# A minibinder against a putative divalent-cation tolerance protein from Dinoroseobacter

The surface this binder covers takes in parts of two helices, a patch of strands bearing aromatic and acidic side chains, and neighbouring loops. It belongs to a putative divalent-cation tolerance protein from Dinoroseobacter, and the sequence used may be a single domain. All structures and binding effects described here are computed, not measured in a laboratory.

Target sequence: MTEALAPETPLHLSVTCPDVETAKLLGRRALSARLVACANVLPGVSSLYWWQGTLCEDAEVLLSFKTLERHRTALAALIAQGHPYELPAITWIPVAMSDDLVAWITAETEG

Starting binder, 83 residues: QSFSPDDILLLQLKVLYRTLKKEPEVPEEVLEALRQAIENEIDQASLQRLAEALRKNEAAVLEAMAKGRVRKAVYDEVIERAQ

The predicted pose of the binder on its target:
């Protein structure tokens, strides 16, 4: 038995990118595919993480989307396909939104 | 605004260049071939020279890519496109 979010559940989906150019390209790709209504690109992230037994530090860029659960799988796959990292940190959370905002997201992702 | 597969690969090569440049075991010929491919916007001639440099130095390149989290598919794409 799987506890799944309803298809119309609004989501924030995010991933860290190595630079602004990558984030914008992936953002534009997701928008063109009508999988998201909005892409936010936040530079200036300091990422601290363990990788291959080493504590690493990199400057990164956070790419965040507003979308619905019904688009999550395709969106995550599309982002991973274009992402330069072997294991991009793609995460998502359900979010509460106003009815007008949900309607907008729904309309922009119906293509 | 649409984009091409060439736009994706070009950005991936820029990331690859910065990643490999940090690694002293990666020979300069690899870095130079990457620079040329980026500058020439991945024309066929520059891709072929890059593929030659990558194959010649495969072990060092793949190790440096893994250390820098760059997916092997970027390497494979260059090899495939150079054919």
């Amino acid at each position: 038995m799987t506890e799944a979010l309803a298809p119309e559940t609004p989501l924030h989906l995010s991933v860290t990118c190595p630079d602004v150019e990558t984030a914008k390209l992936l953002g534009r790709r997701a928008l063109s595919a009508r999988l998201v209504a909005c892409a936010n690109v936040l530079p200036g992230v300091s990422s601290l993480y363990w990788w291959q037994g080493t504590l690493c530090e990199d400057a990164e860029v956070l790419l965040s989307f507003k979308t619905l659960e019904r688009h999550r799988t395709a969106l995550a796959a599309l982002i991973a396909q274009g992402h330069p990292y072997e294991l991009p940190a793609i995460t998502w959370i359900p979010v509460a939104m106003s009815d007008d905002l949900v309607a907008w997201i729904t309309a922009e992702t119906e293509g | 605004q649409s984009f091409s597969p060439d736009d994706i690969l070009l950005l991936q090569l820029k990331v690859l260049y910065r990643t490999l440049k940090k690694e002293p075991e990666v020979p300069e010929e690899v870095l130079e071939a990457l620079r040329q491919a980026i500058e020439n916007e991945i024309d066929q001639a520059s891709l072929q020279r890059l593929a030659e440099a990558l194959r010649k130095n495969e072990a060092a390149v793949l190790e440096a890519m893994a250390k820098g989290r760059v997916r092997k598919a970027v390497y494979d794409e260059v090899i495939e496109r150079a054919q």

The binder's first helix lies against target Pro18, Asp19, Glu21, Thr22, Leu25 and Pro84. The loop after its third helix reaches target Tyr49, Trp51, Asp58 and Glu60, and runs along the stretch from Ala80 to Glu86. Each variant is made from, and compared with, the best design so far, called the template.

## Arg71 to Leu

Binder Arg71 hydrogen-bonds to the backbone of target Ala80 and His83, pairs backbone to backbone with Pro84, and packs on Glu86. According to the prediction, the Leu variant binds far worse than the template.

The model cannot place it with confidence. A target helix ends here, and helix ends typically expose carbonyls that welcome a positively charged hydrogen-bond donor. Leucine's side chain offers neither charge nor donor, which probably explains the loss.

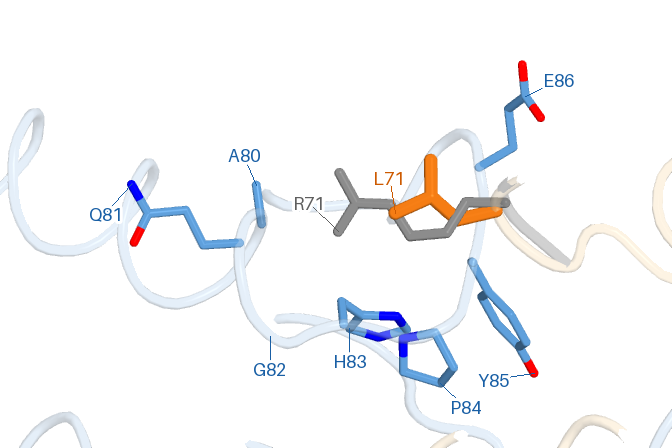
Binder Arg71 to Leu beside target Ala80 through Glu86, with the old side chain gray, the new one orange and target residues blue. In every panel, a dashed line is a polar contact in that particular model; some don't hold up in repeat predictions, and the text doesn't count them.

## Arg18 to Glu

Arg18, in the binder's first helix, forms a salt bridge with target Asp19. For binding, the charge reversal is predicted to be about neutral, and the template stays.

Glu18 finds no lasting partner, while binder Phe3 picks up target Arg28. The salt bridge seems dispensable, perhaps because water competes well for such charges.

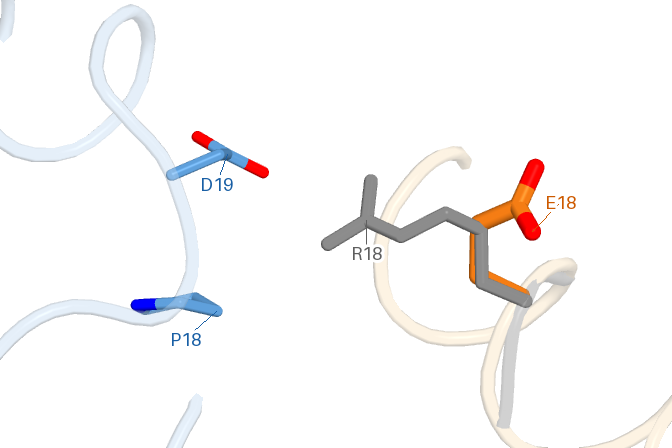
Binder Arg18 to Glu near target Pro18 and Asp19.

## Gln1 to Tyr and Ile8 to Val

Binder Gln1, at the chain's tip, grazes target Ser32, and Ile8 in the first helix brushes Leu25, Arg29 and Gly82. The predicted call for this pair is essentially no change in binding, so neither is kept.

Tyr1 and Phe3 both lean on target Arg28, and Val8 rests on Leu25 and Arg29. Extra contact at a presumably mobile terminus may be worth little.

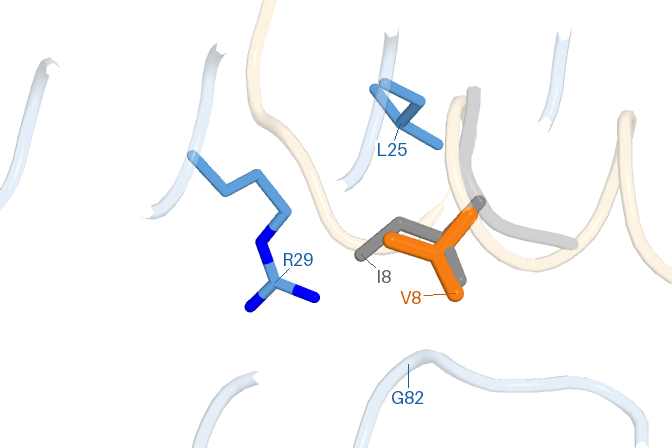
Binder Ile8 to Val with target Leu25, Arg29 and Gly82.

## Val70 to Phe

Val70, in the binder loop, only just reaches target Pro84 and Glu86. The Phe variant is predicted to bind better and becomes the template.

Phe70 packs on Pro84, and aromatic rings generally sit well against proline. Binder Arg71 now also packs on target Gln81, Lys72 gains a backbone hydrogen bond to Glu86, and Phe3 reaches Arg28. The larger ring probably helps seat the whole loop.

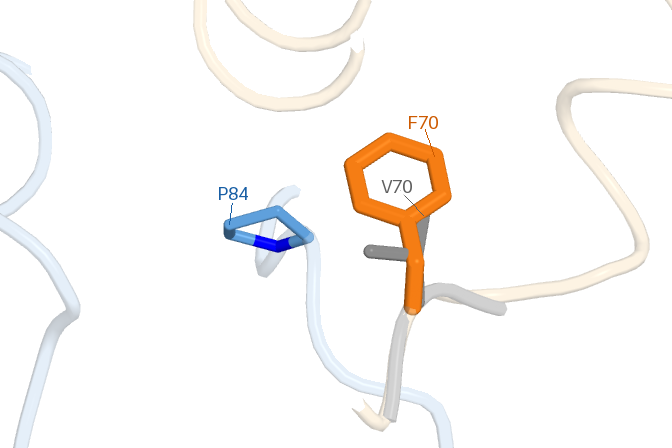
Binder Val70 to Phe beside target Pro84.

## Phe3 to Ile and Arg69 to Ala

Phe3, near the binder's N-terminus, packs on target Leu25, Arg28 and Arg29. Loop residue Arg69 lies against target Tyr49, Trp51 and Tyr85, hydrogen-bonds to both tyrosines, forms salt bridges with Asp58 and Glu60, and pairs its backbone with Glu86. In the model, the double substitution is severely detrimental to binding.

No reliable complex emerges. Aromatic walls with acids alongside make a natural site for arginine's flat, charged end, so Ala69 is the likelier culprit, though Ile3 may contribute.

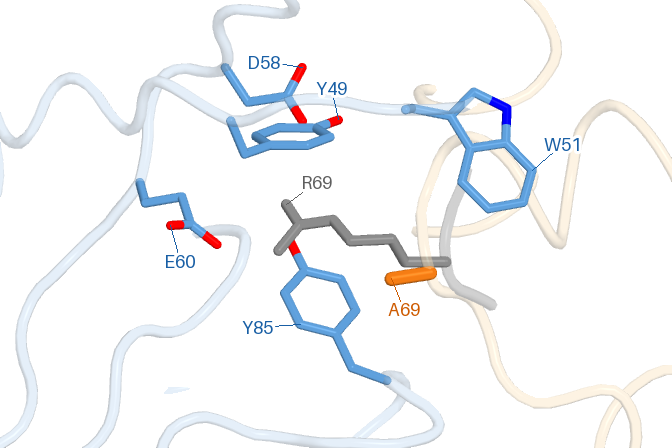
Binder Arg69 to Ala among target Tyr49, Trp51, Asp58, Glu60 and Tyr85.

## Phe3 to Leu and Arg69 to Ser

The same binder residues change: Phe3 on the target helix, and Arg69 in the aromatic, acidic pocket. The computed verdict is a large drop in binding.

The binder's position is again uncertain. Serine can hydrogen-bond, but it is uncharged and probably too short to span the pocket. Its effect cannot be separated from that of Leu3.

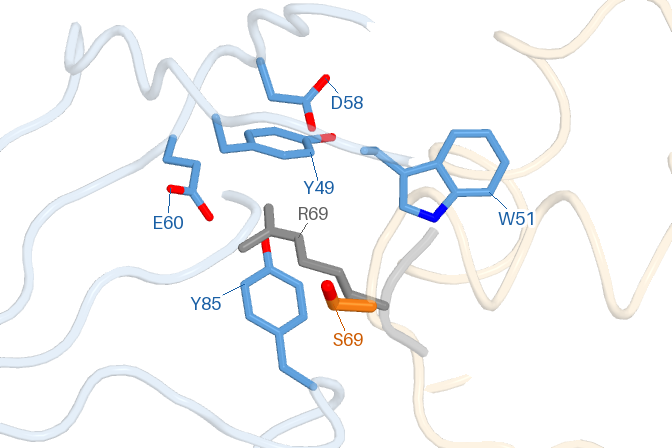
Binder Arg69 to Ser among target Tyr49, Trp51, Asp58, Glu60 and Tyr85.

## Leu11 to Phe and Phe70 to Gln

Leu11, in the binder's first helix, packs on target Glu21, Thr22 and Leu25, while Phe70 covers Pro84. This variant is expected to bind much more weakly than the template.

The model settles on no convincing arrangement. Phe11 may be too bulky for the gap between the helices, and Gln70 gives up the ring on proline. Either or both could be responsible.

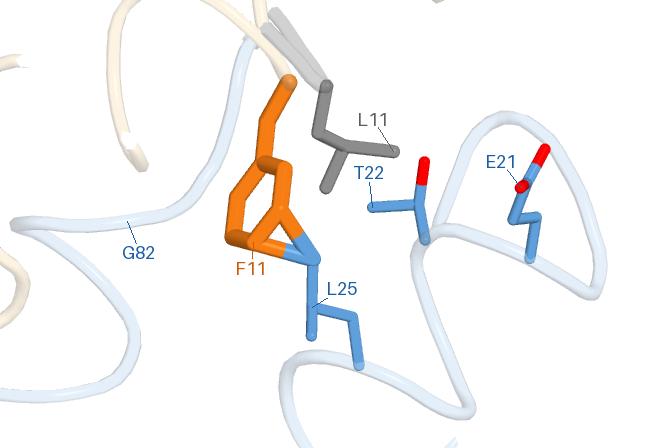
Binder Leu11 to Phe near target Glu21, Thr22, Leu25 and Gly82.

## Phe3 to Pro and Arg69 to Glu

Binder Phe3 lies on target Leu25, Arg28 and Arg29, and Arg69 pairs with Asp58 and Glu60. Together, the substitutions are predicted to be highly damaging to binding.

There is no trustworthy pose to inspect. Glu69 would bring a negative charge up to the target's acids, a plausible source of repulsion, while Pro3 removes an aromatic contact and constrains the backbone.

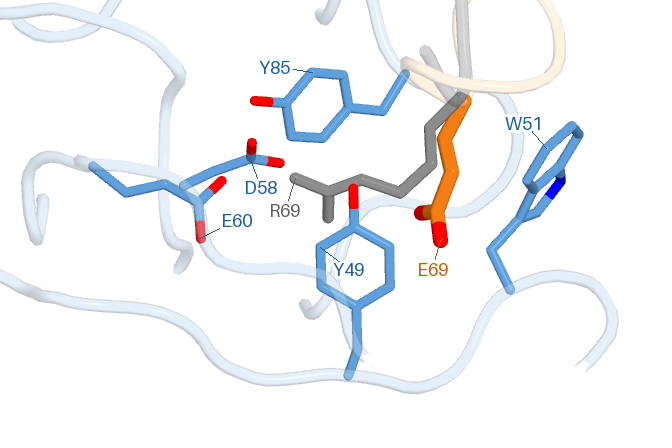
Binder Arg69 to Glu among target Tyr49, Trp51, Asp58, Glu60 and Tyr85.

## Ile8 to Leu and Arg69 to Glu

Here the charge reversal at binder Arg69, in its pocket, accompanies a change to Ile8, which packs on target Arg29. The prediction is sharply reduced binding.

Docking remains uncertain even with Phe3 intact. Since Ile to Leu is conservative, suspicion falls mainly on losing Arg69, the common feature of these pocket variants, although it is never changed alone.

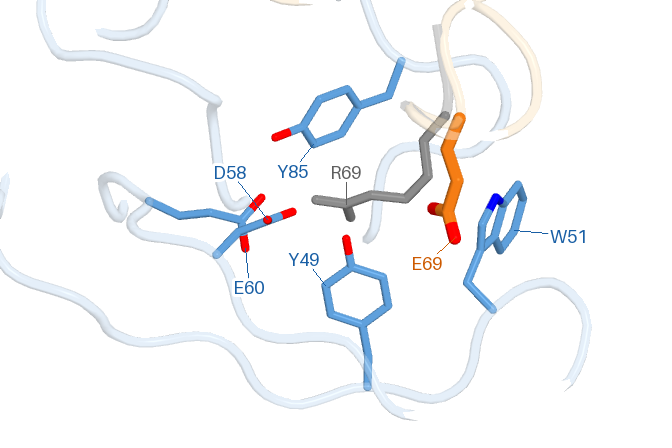
Binder Arg69 to Glu, overlaid on the template's pose, with target Tyr49, Trp51, Asp58, Glu60 and Tyr85.

## Lys67 to Thr

Lys67, in the binder's third helix, makes glancing contact with target Trp51 and Gln52. The Thr variant is modelled as binding worse than the template.

Thr67 touches the same residues just as lightly, but other contacts go: binder Val15 with target Pro84, Arg71's packing on Gln81, and Lys72's backbone bond to Glu86. Threonine, branched close to the backbone, suits helices less well and may shift the adjoining loop.

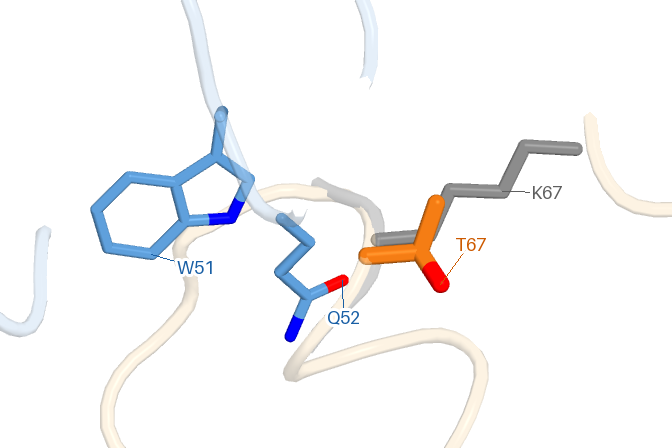
Binder Lys67 to Thr near target Trp51 and Gln52.

## Val15 to Phe

Val15, in the binder's first helix, packs on target Pro18 and Pro84. For predicted binding, Phe here is strongly detrimental.

The model yields no dependable complex. The space between the prolines is probably too tight for a ring, which would push the helix away.

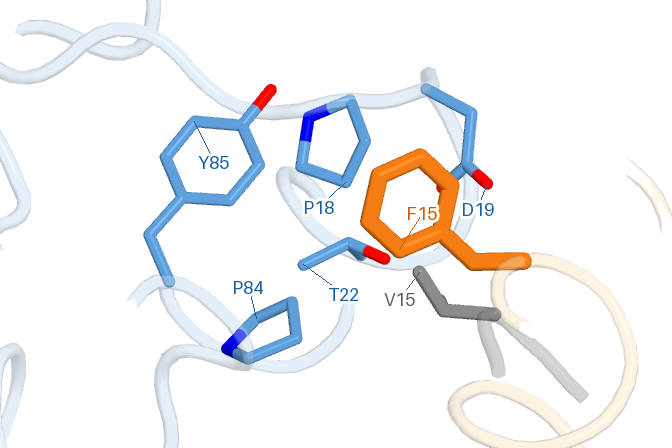
Binder Val15 to Phe near target Pro18, Asp19, Thr22, Pro84 and Tyr85.

## Arg71 to Lys

In the template, binder Arg71 hydrogen-bonds to the backbone of target Ala80, Gln81 and His83, packs on Gln81, and pairs its backbone with Pro84. The computed call on Lys is enhanced binding, and this variant becomes the template.

Lys71 keeps those hydrogen bonds and sheds the packing on Gln81. The contacts alone do not explain the gain, but a compact ammonium group may fit the helix end more neatly. Together with the Leu result, this suggests a need for a positive donor.

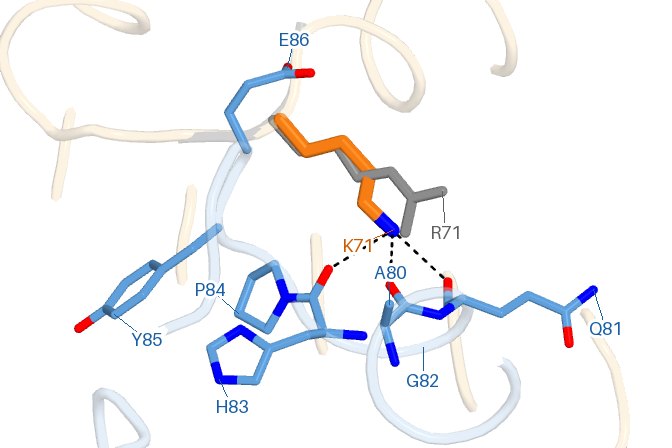
Binder Arg71 to Lys beside target Ala80 through Glu86.

## Ala66 to Lys

Ala66, in the binder's third helix, makes a backbone hydrogen bond to target Trp51. According to the model, the Lys variant binds less well than the template.

That bond survives. Binder Lys71 gains packing on target Pro84, Tyr85 and Glu86, while Gln12 loses its packing on Pro84. The long side chain may nudge the binder, but these contacts give no clear cause.

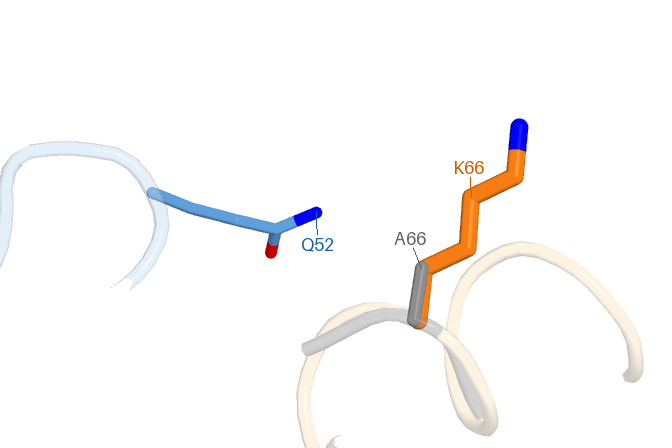
Binder Ala66 to Lys near target Gln52.

## Leu11 to Asn and Gln12 to Met

In the binder's first helix, Leu11 packs on target Glu21, Thr22 and Leu25, and Gln12 hydrogen-bonds to the Gly82 backbone and touches Pro84. The pair is predicted to be beneficial for binding and is carried forward.

Asn11 hydrogen-bonds to Thr22 while still touching Leu25, and Met12 packs on Gly82. Binder Ile8 gains target Leu25, and Lys14 loses a salt bridge with Glu21. A compact polar group plausibly suits threonine's hydroxyl, and flexible methionine can lie close against glycine. Neither substitution can be credited alone.

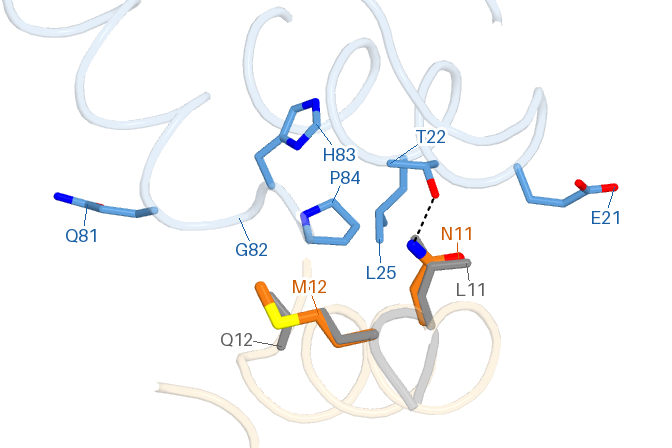
Binder Leu11 to Asn and Gln12 to Met with target Glu21, Thr22, Leu25 and Gln81 through Pro84.

## Ile8 to Val

Binder Ile8 now packs on target Leu25, Arg29 and Gly82. Shortening it has no appreciable predicted effect on binding, and the template is unchanged.

Val8 keeps Arg29 and Gly82 but lets go of Leu25, and binder Lys14 regains its salt bridge with Glu21. The extra carbon seems to matter little.

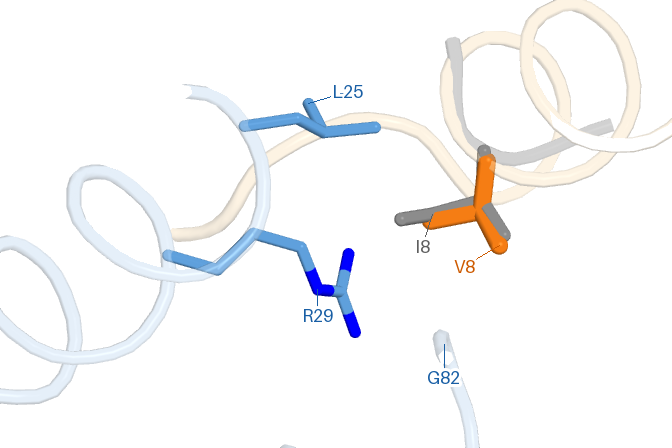
Binder Ile8 to Val with target Leu25, Arg29 and Gly82.

## Val15 to Ile

Binder Val15 still sits against target Pro18 and Pro84. The Ile variant is predicted to bind much as the template does and is not adopted.

Ile15 touches both prolines, and binder Met12 gains Pro84. The site apparently has room for another carbon, though not for a phenyl ring.

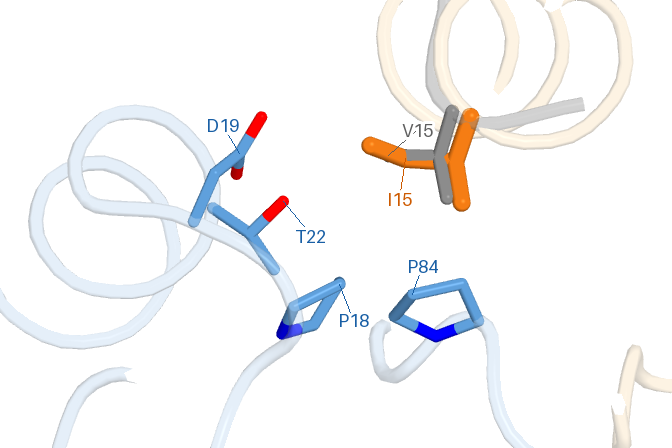
Binder Val15 to Ile near target Pro18, Asp19, Thr22 and Pro84.

## Ser4 to Leu and Ile8 to Val

Ser4, in the binder's N-terminal loop, has no persistent target contact, and Ile8 packs on target Leu25, Arg29 and Gly82. In the computed comparison, the pair is beneficial for binding and is retained.

Leu4 packs on target Gln81, Val8 holds Arg29 and Gly82, and Met12 gains Pro84, while Phe3 releases Arg28 and Arg29. Because Val8 alone is neutral on this template, Leu4 probably supplies the gain by covering the nonpolar part of Gln81.

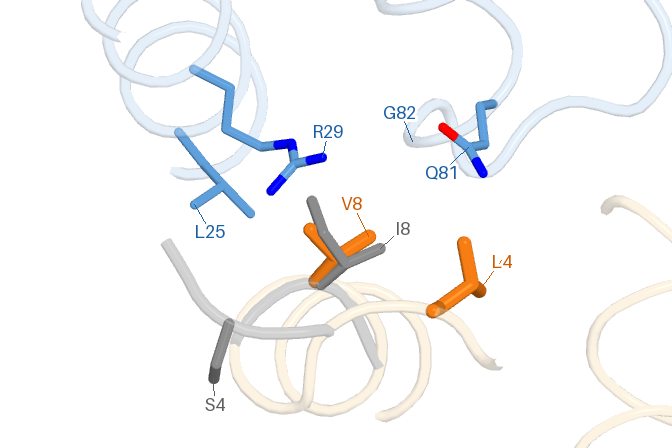
Binder Ser4 to Leu and Ile8 to Val with target Leu25, Arg29, Gln81 and Gly82.

## The resulting design and what the target wants

That last variant is the best overall, with a confidently modelled interface and far better predicted binding than the start. It carries Ser4 to Leu, Ile8 to Val, Leu11 to Asn, Gln12 to Met, Val70 to Phe and Arg71 to Lys.

Final binder: QSFLPDDVLLNMLKVLYRTLKKEPEVPEEVLEALRQAIENEIDQASLQRLAEALRKNEAAVLEAMAKGRFKKAVYDEVIERAQ

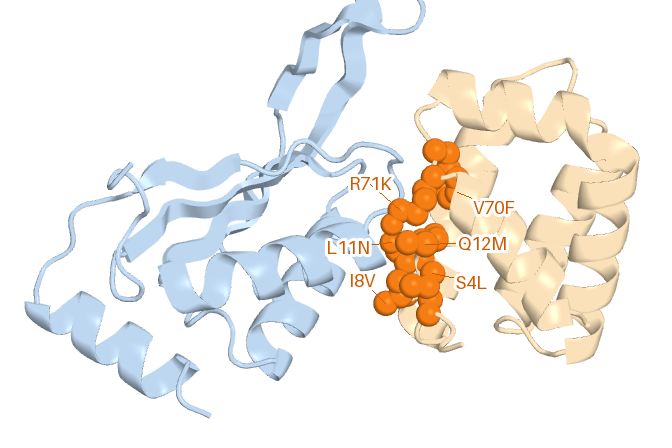
The final complex, with the target pale blue, the binder pale orange and side chains that differ from the start as orange spheres.

In the binder loop, the predictions favor Arg69 for the pocket of target Tyr49, Trp51, Asp58, Glu60 and Tyr85, an aromatic ring at 70 against Pro84, and a positive donor at 71, preferably lysine, for the backbone of Ala80, Gln81 and His83. They also favor keeping Ala66 and Lys67, whose backbones bond to target Trp51 in the final model.

In and near the first helix, they favor leucine at 4 on target Gln81, valine or isoleucine at 8 and 15, and Asn11 together with Met12 against target Thr22 and Gly82. The charge at binder position 18 appears to matter little. The predictions argue against leucine at 71, a bulky ring at 15 and, less certainly because other substitutions came along, a ring at 11 or a small or acidic residue at 69.